The chemical problem at this site is how to cover a helical surface that mixes greasy side chains with charged ones. A binder has to bury the first kind without stripping water from the second and leaving them unpaired. The target was a putative structural protein from a viral metagenome, possibly just one domain of it.

Target sequence: MKKAMEKLIQTLKQDEGYRDKIYKDTEGNLTCGWGHKLAEGGPVPEAAAEAFFKMDIAYVVSSMLRIPREYKSKLNEARARVIACMVYNMGYRRAWSFKKMWAAIYLSDWKLAKAEMFASKWAFQIGDGPGGKDDRVERLAEIMLTGVWPKEENQ

Starting minibinder, 65 residues: MSLETFLTLVSIQLVANADDDVSFLEILDFAEEALENYRDASDDEDDVIDIAEETLEDFERRRRQ

Predicted structure:
């Protein structure tokens, strides 16, 4: 009967207690929730990954609000998405530290903004190198130049 | 409720309700409005909850246009 299972579940949760932050248990295992152990190589269900991703998107949204209005008012939809991708990848502080790129954005100098994205240390860190399959910085920098987000494949 | 918690909850709800026809700039505009209202009412938890609900209702209303 489902009531016996519900009583067991309630007992387990009461005995473990709930933690909303990752902590180390007495054996040194990273742990969260109702005693859920996190192990290197352990599985992450898609529902848990989605919950973390929503938190990461919330971080991006709040980060965009920190950008001074005189800079972000220059961005159209496509260019704002480029900045969001940068914030997601490197965090607000590092994305905001691209001062030459932001100066170019302020002046609506999109050729210079693209060039400053390529000249950055970030471009070398995430590029695939010669013959690579993932050239994220090139895609994002082209969108910064054109202000046009790429259409879906069959368009 | 803390500012960080408020923005996280509002941002999650805005993204969850933002289907294909909602732009990222629209999401940012609604988040900005929510933040401004939170700062005006941050000393009353019931007001903060009302502000979050009004923000989401305004977001849904504009989508239907």
């Amino acid at each position: 009967m489902k009531k016996a299972m519900e009583k067991l579940i309630q007992t387990l949760k009461q005995d473990e207690g709930y933690r909303d932050k990752i902590y180390k248990d007495t054996e040194g295992n990273l742990t969260c929730g109702w005693g859920h152990k996190l192990a290197e190589g352990g599985p992450v269900p898609e529902a848990a990954a989605e919950a973390f991703f929503k938190m990461d998107i919330a971080y991006v949204v709040s980060s965009m609000l920190r950008i001074p209005r005189e800079y972000k008012s220059k961005l159209n939809e496509a260019r704002a998405r480029v900045i969001a991708c940068m914030v997601y990848n490197m965090g607000y502080r590092r994305a905001w530290s691209f001062k030459k790129m932001w100066a170019a954005i302020y002046l609506s100098d999109w050729k210079l903004a693209k060039a400053e994205m390529f000249a950055s240390k970030w471009a070398f860190q995430i590029g695939d190198g010669p013959g690579g399959k993932d050239d994220r910085v090139e895609r994002l920098a082209e969108i910064m130049l054109t202000g046009v987000w790429p259409k879906e494949e069959n368009q | 409720m803390s500012l960080e918690t408020f923005l996280t909850l509002v941002s999650i709800q805005l993204v969850a309700n933002a289907d294909d026809d909602v732009s990222f700039l629209e999401i940012l505009d609604f988040a900005e409005e929510a933040l401004e209202n939170y700062r005006d009412a941050s000393d009353d938890e019931d007001d903060v909850i009302d502000i979050a609900e009004e923000t989401l209702e305004d977001f849904e209303r504009r989508r239907r246009q």

All structures and binding outcomes here came from computational prediction, and none was measured.

In the starting model, the binder's first helix laid Ser11, Ile12 and Val15 along the target's Lys54, Ile57, Ala58 and Val61. From the second helix, Phe24, Leu25, Leu28 and Ala31 covered a patch including the target's Met64, Leu65 and Ala80, while Glu32 paired with its Arg69 and Lys72. Every substitution below was in the binder, and each variant was compared with the reference, meaning the best design up to that point.

Carrying Thr8Glu, the binder was predicted to attach more firmly. Thr8, in the first helix, had only grazed the target's Ala58, and glutamate grazed Met55 as well, forming no salt bridge. Elsewhere, binder Ile27 settled against the target's Val61. The gain may have come from that adjustment, or from glutamate being more comfortable in a helix than threonine. This variant became the reference.

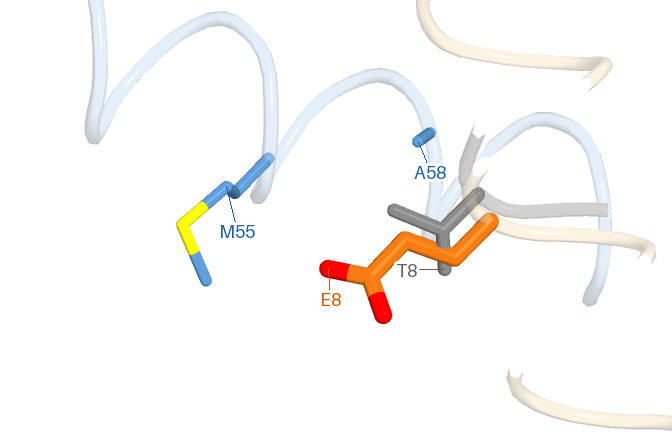
Thr8Glu near the target's Met55 and Ala58, with the old side chain gray, the new one orange and target residues blue. Dashes in these pictures mark polar contacts in a single prediction; the discussion ignores those that don't recur across predictions.

Calculations indicated that Ser23Lys/Leu25Tyr/Ile27Met strongly disfavored complex formation. In the reference, loop residue Ser23 had brushed the target's Glu77, Leu25 had rested on Asn76, Glu77 and Ala80, and Ile27 had met Val61. The variant had no reliable docking arrangement, so there were no new contacts to read. Reshaping two packing residues at once could have spoiled the fit, but no single substitution could be blamed.

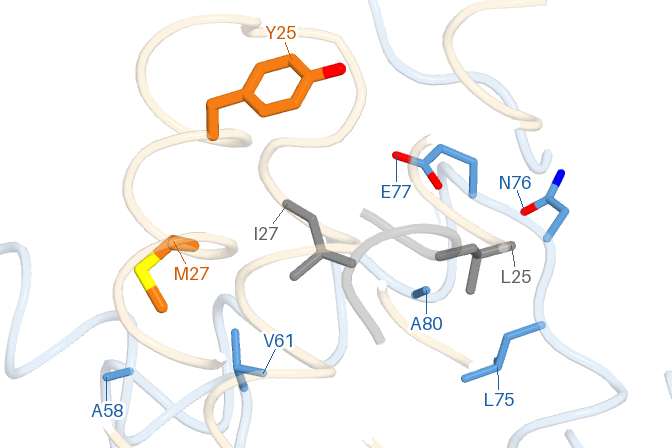
Leu25Tyr and Ile27Met, laid onto the reference's pose, near the target's Val61, Asn76, Glu77 and Ala80.

The Glu4Leu/Glu36Asp pair reduced predicted affinity. Position 4 had no lasting target contact with either side chain. Glu36, in the second helix, had formed a salt bridge with the target's Arg69, and aspartate, one methylene shorter, lost it here. Binder Phe24 picked up packing on the target's Arg81. The missing bridge was a plausible cause, though trading an acid for an exposed leucine may also have cost something.

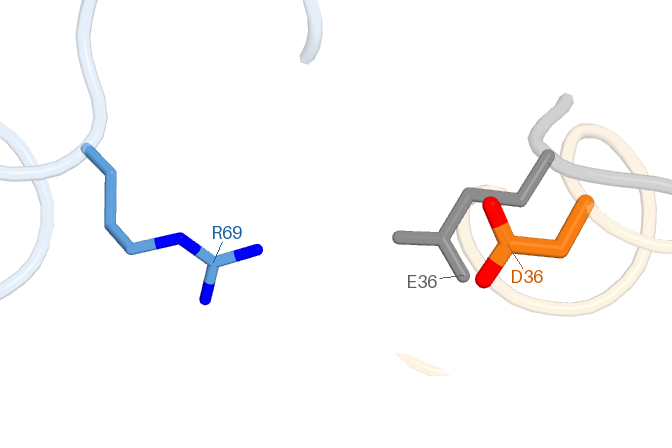
Glu36Asp and the target's Arg69.

With Phe24Leu/Ala31Gly, predicted binding went up. Leu24 kept the packing on the target's Met64 and Ala80 and the backbone hydrogen bond to Glu77, while exchanging Ala84 for Arg81. Gly31, lacking alanine's methyl group, only skimmed the target's Leu65.

The first helix adjusted too: Leu7 moved from the target's Ser62 to Leu65, and Ser11 packed against Ser62 and hydrogen-bonded to its backbone. Binder Leu28 lost the target's Val61. Smaller side chains may have let the helices seat differently, though neither substitution was tested alone. Both were carried into the new reference.

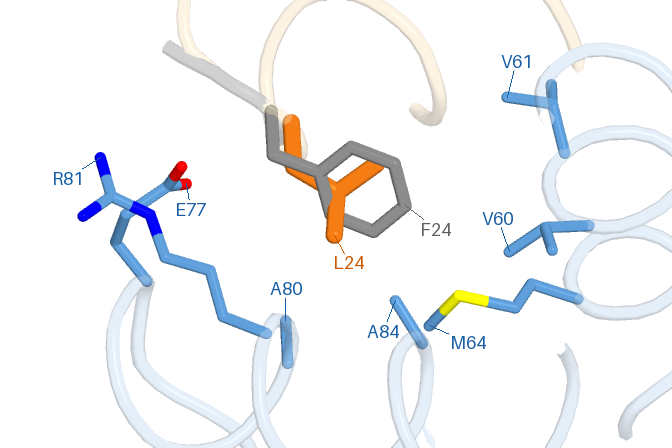
Phe24Leu among the target's Met64, Glu77, Ala80, Arg81 and Ala84.

Given Leu25Met, the binder was expected to hold on with about equal firmness. Methionine reproduced leucine's packing on the target's Asn76, Glu77 and Ala80, along with the backbone hydrogen bond to Glu77. A flexible nonpolar side chain of similar size apparently served just as well, and Leu25 stayed.

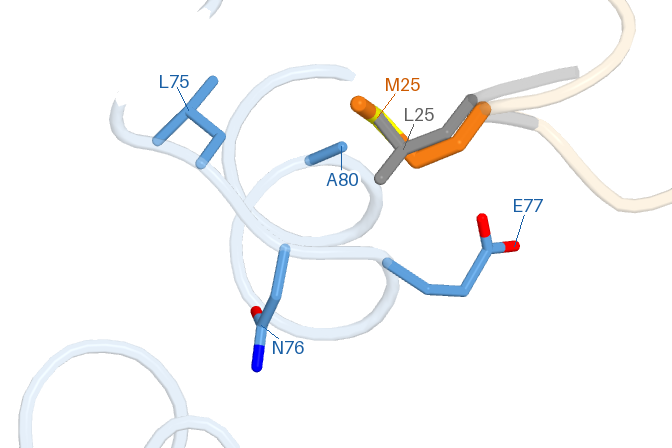
Leu25Met beside the target's Asn76, Glu77 and Ala80.

Glu8Leu was computed to be roughly neutral toward complex formation. In the current reference, Glu8 made only glancing contact with the target's Ser62, whereas leucine packed against Ala58 and Tyr59. The extra nonpolar contact brought no clear benefit, perhaps because this position lay at the rim of the interface. Glu8 was retained.

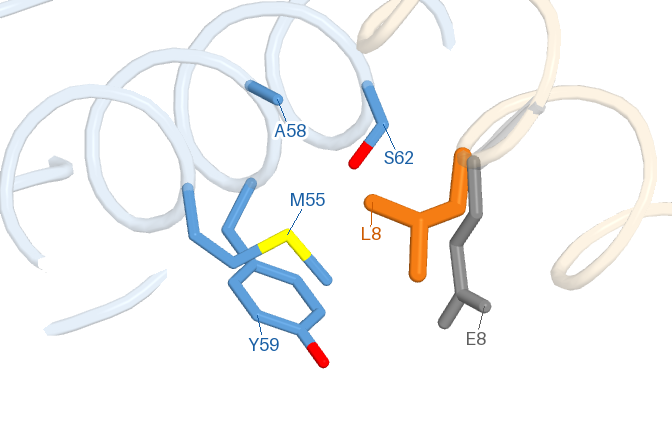
Glu8Leu near the target's Ala58, Tyr59 and Ser62.

The Ile27Phe substitution sharply reduced predicted affinity. Isoleucine, in the second helix, had packed on the target's Val61, but the larger ring hardly reached it. Binder Val15 also lost Val61, and Leu25 lost the target's Ala80. With contacts failing on both helices, the likely explanation was that a rigid aromatic group did not fit the space and disturbed its neighbors.

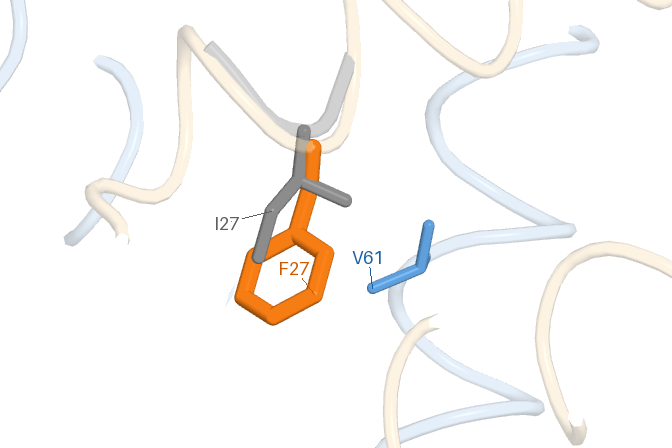
Ile27Phe and the target's Val61.

For Leu3Tyr/Glu32Asp/Glu36Asp, predicted binding stayed about level. Tyr3 brushed the target's Leu65, where Leu3 had made no steady contact. Glu32 had packed on Leu65 and paired with the target's Lys72. Asp32 left Leu65, kept Lys72, and engaged Arg69 through packing, a salt bridge and a backbone hydrogen bond. Asp36 held its bridge to Arg69 this time, so aspartate there was not inherently too short.

Binder Leu7 added contacts with the target's Ser62 and Arg66, but binder Arg39 came close to the like-charged Arg69. Gains and repulsion may have canceled, and the reference stood.

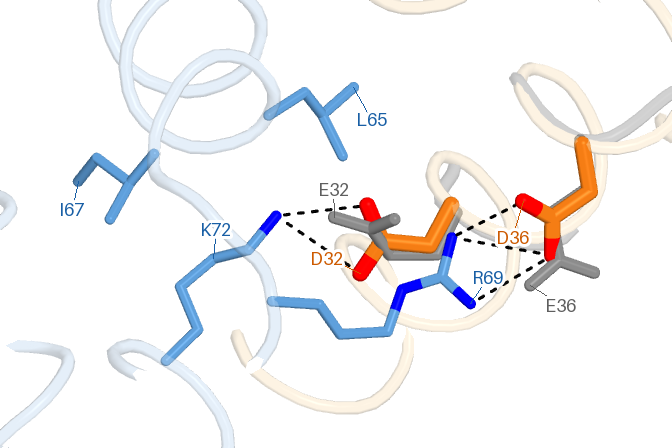
Glu32Asp and Glu36Asp near the target's Leu65, Arg69 and Lys72.

Carrying Leu25Tyr alone, the binder was predicted to attach less firmly. Tyrosine hydrogen-bonded to the backbone of the target's Leu75 and still lay on Asn76 and Glu77, but gave up leucine's contact with Ala80 and its backbone bond to Glu77. Binder Leu24 lost the target's Met64 and its own bond to Glu77, while Val15 lost Val61. Since methionine had been tolerated, the ring's bulk probably displaced this end of the helix, which may also have contributed in the earlier triple variant containing Tyr25.

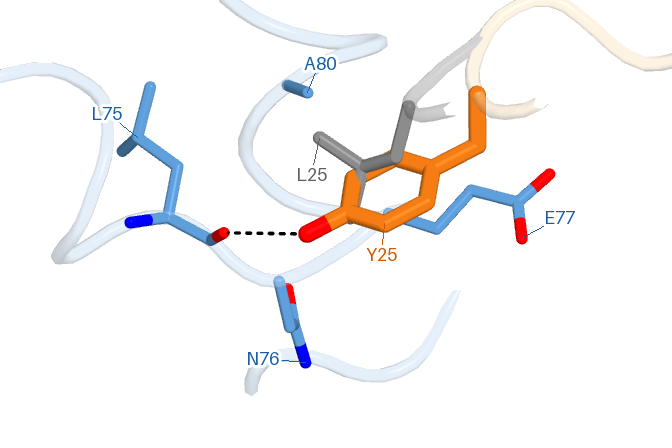
Leu25Tyr beside the target's Leu75, Asn76, Glu77 and Ala80.

Calculations indicated that Glu8Gln made little difference to complex formation. The amide turned glutamate's passing contact with the target's Ser62 into a hydrogen bond. An exposed hydrogen bond often earns little because it replaces one with water. Together with the leucine result, this suggested that position 8 did not need its charge, though Glu8 remained in the reference.

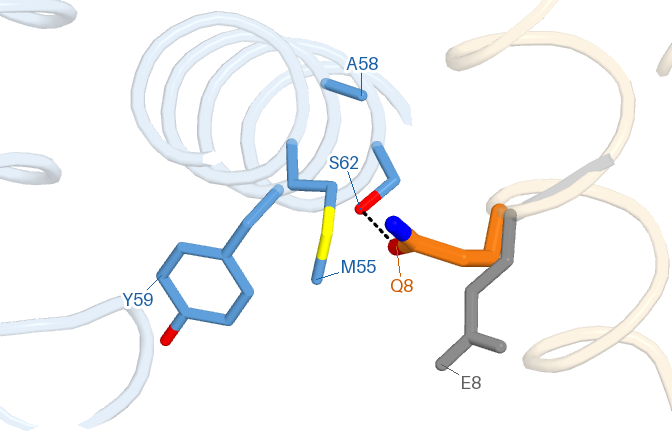
Glu8Gln near the target's Ala58, Tyr59 and Ser62.

The Val15Glu substitution greatly reduced modelled affinity. Valine, in the first helix, had covered the target's Ile57, Ala58 and Val61. Glutamate kept only Ile57, and binder Leu25 came off the target's Ala80. A carboxylate is costly to pull out of water, and this nonpolar patch presumably offered nothing in return.

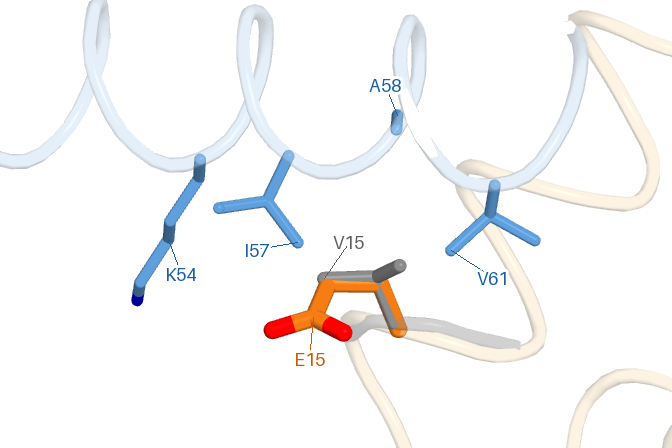
Val15Glu facing the target's Lys54, Ile57, Ala58 and Val61.

With Glu8Tyr/Leu28Phe, predicted binding went down. Tyr8 spread over the target's Ala58, Tyr59 and Ser62. Leu28 had sat on the target's Met64 and Leu65, while phenylalanine kept Met64, left Leu65 and reached toward Lys72 and Ala80. New contacts appeared, including binder Glu4 with the target's Arg66, but Ile12, Val15 and Leu24 lost the target's Ala58, Val61 and Met64, respectively. Given the tolerance at position 8, Phe28 was the likelier culprit, although the two were not separated.

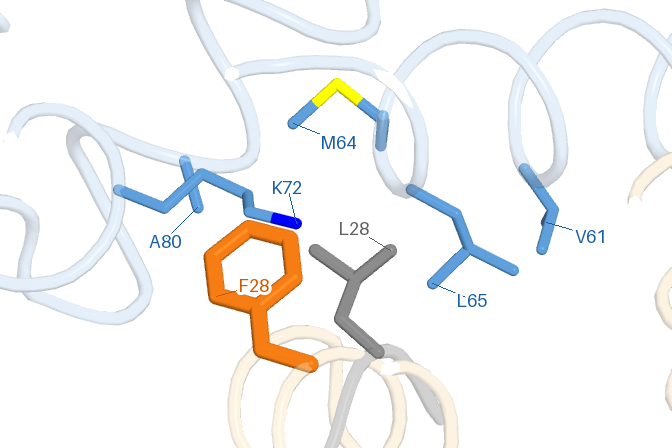
Leu28Phe among the target's Met64, Leu65, Lys72 and Ala80.

Bearing Asn17Ala, the binder was expected to attach more firmly. Neither residue at this first-helix position made steady contact with the target, so the contacts did not explain the gain. Alanine favors helices much more than asparagine does and may have steadied the segment carrying Val15. This variant became the reference.

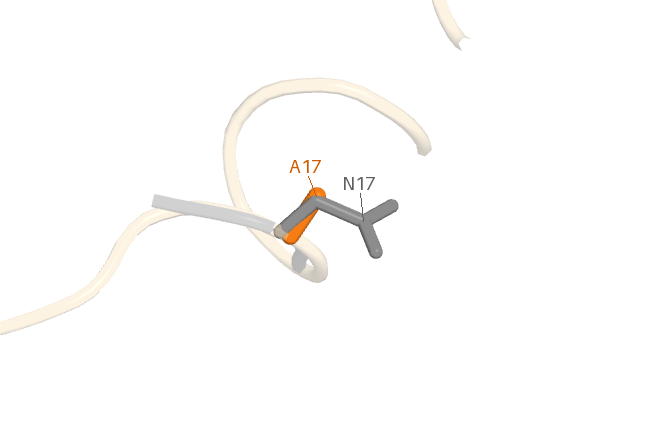
Asn17Ala, with no target residue close enough to be drawn.

Glu8Leu/Ile12Phe/Leu24Asn was computed to disfavor complex formation heavily. The model could not place this variant on the target with any certainty. Previously, Ile12 had packed on the target's Ala58, and Leu24 on Met64, Ala80 and Arg81. Because Glu8Leu alone had been neutral, suspicion fell on the added bulk at position 12, the polar amide in a greasy spot at position 24, or both.

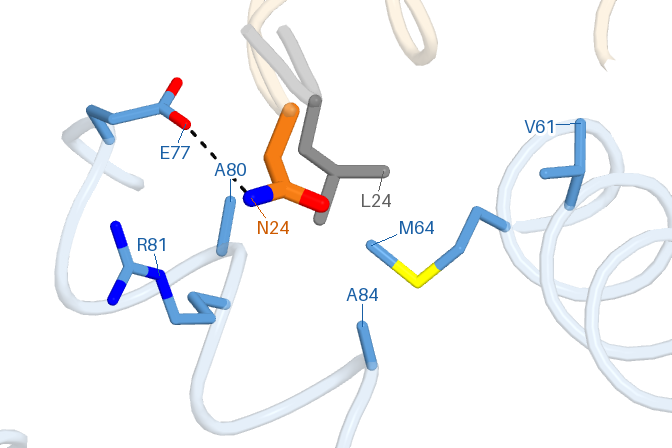
Leu24Asn among the target's Met64, Glu77, Ala80 and Arg81.

The Glu26Gln substitution lowered predicted affinity. Neither side chain at this second-helix position touched the target consistently, and the only contact change was binder Leu7 gaining the target's Arg66, which did not account for the decline. Removing negative charge might have weakened long-range attraction to the site's basic residues, but that was only a guess.

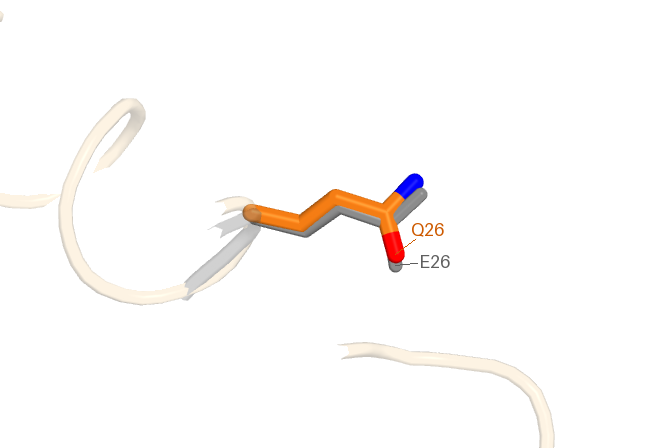
Glu26Gln, with no target residue within drawing range.

For Ser23Pro/Glu32Asp/Arg62Ala, predicted binding went up. Pro23, in the loop before the second helix, grazed the target's Glu77 just as serine had, and may have stiffened that turn. Asp32 exchanged packing on the target's Leu65 for packing on Arg69, keeping the salt bridges to Arg69 and Lys72. Binder position 62, in the third helix, stayed off the interface but shed a positive charge. The credit could not be divided, and all three substitutions entered the reference.

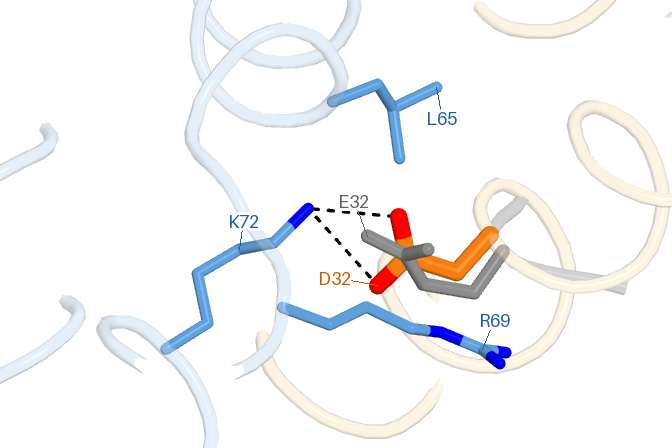
Glu32Asp near the target's Leu65, Arg69 and Lys72.

Carrying Asp32Glu/Ile49Leu/Glu53Asp, the binder was predicted to attach about as firmly as before. Glu32 still packed on the target's Arg69 and paired with Lys72, but lost the salt bridge to Arg69. Positions 49 and 53, in the third helix, made no steady target contact before or after. The result hinted that either acid could serve at position 32, and the reference was unchanged.

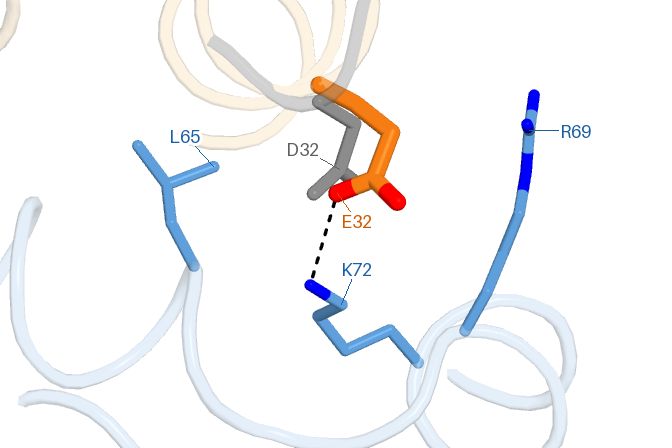
Asp32Glu near the target's Leu65, Arg69 and Lys72.

The best design overall was therefore Thr8Glu/Asn17Ala/Ser23Pro/Phe24Leu/Ala31Gly/Glu32Asp/Arg62Ala. Its predicted binding was far better than that of the starting design, and its interface was modelled with confidence.

Final sequence: MSLETFLELVSIQLVAAADDDVPLLEILDFGDEALENYRDASDDEDDVIDIAEETLEDFERARRQ

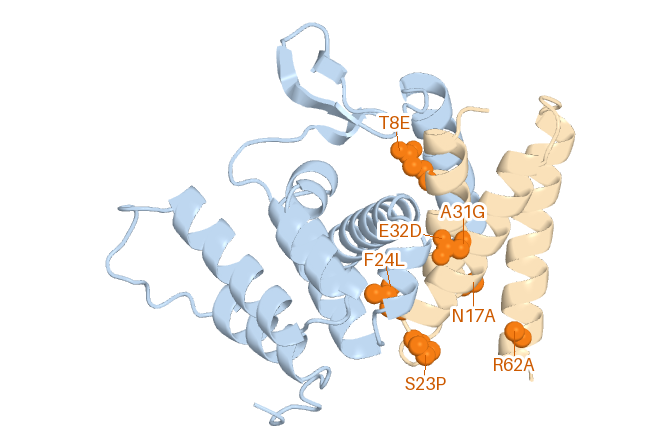
The whole final complex, with the target pale blue, the binder pale orange and side chains that differ from the start as orange spheres.

For this target, the predictions favored a nonpolar center built from moderately sized aliphatic side chains. Binder Val15 covered the target's Ile57, Ala58 and Val61, with Ile27 also on Val61. Leu7, Leu24 and Leu28 shared the target's Met64, Leu65 and Ala80, and the small, polar Ser11 hydrogen-bonded to the backbone of its Ser62. Position 25 took leucine or methionine, with the backbone at 24 and 25 bonded to the target's Glu77.

Around that center, the favored designs placed acids opposite the target's basic residues: Glu4 at Arg66, aspartate or glutamate at position 32 by Arg69 and Lys72, and Glu36 at Arg69. They also kept Glu26 and gained from Ala17, although neither made steady contact. Position 8 accepted glutamate, glutamine or leucine.

The predictions argued against a charge at position 15 and aromatic rings at 25 and 27. On weaker evidence from combined substitutions, they also argued against rings at 12 and 28 and a polar side chain at 24. New contacts at the edge generally did not make up for lost packing in the center.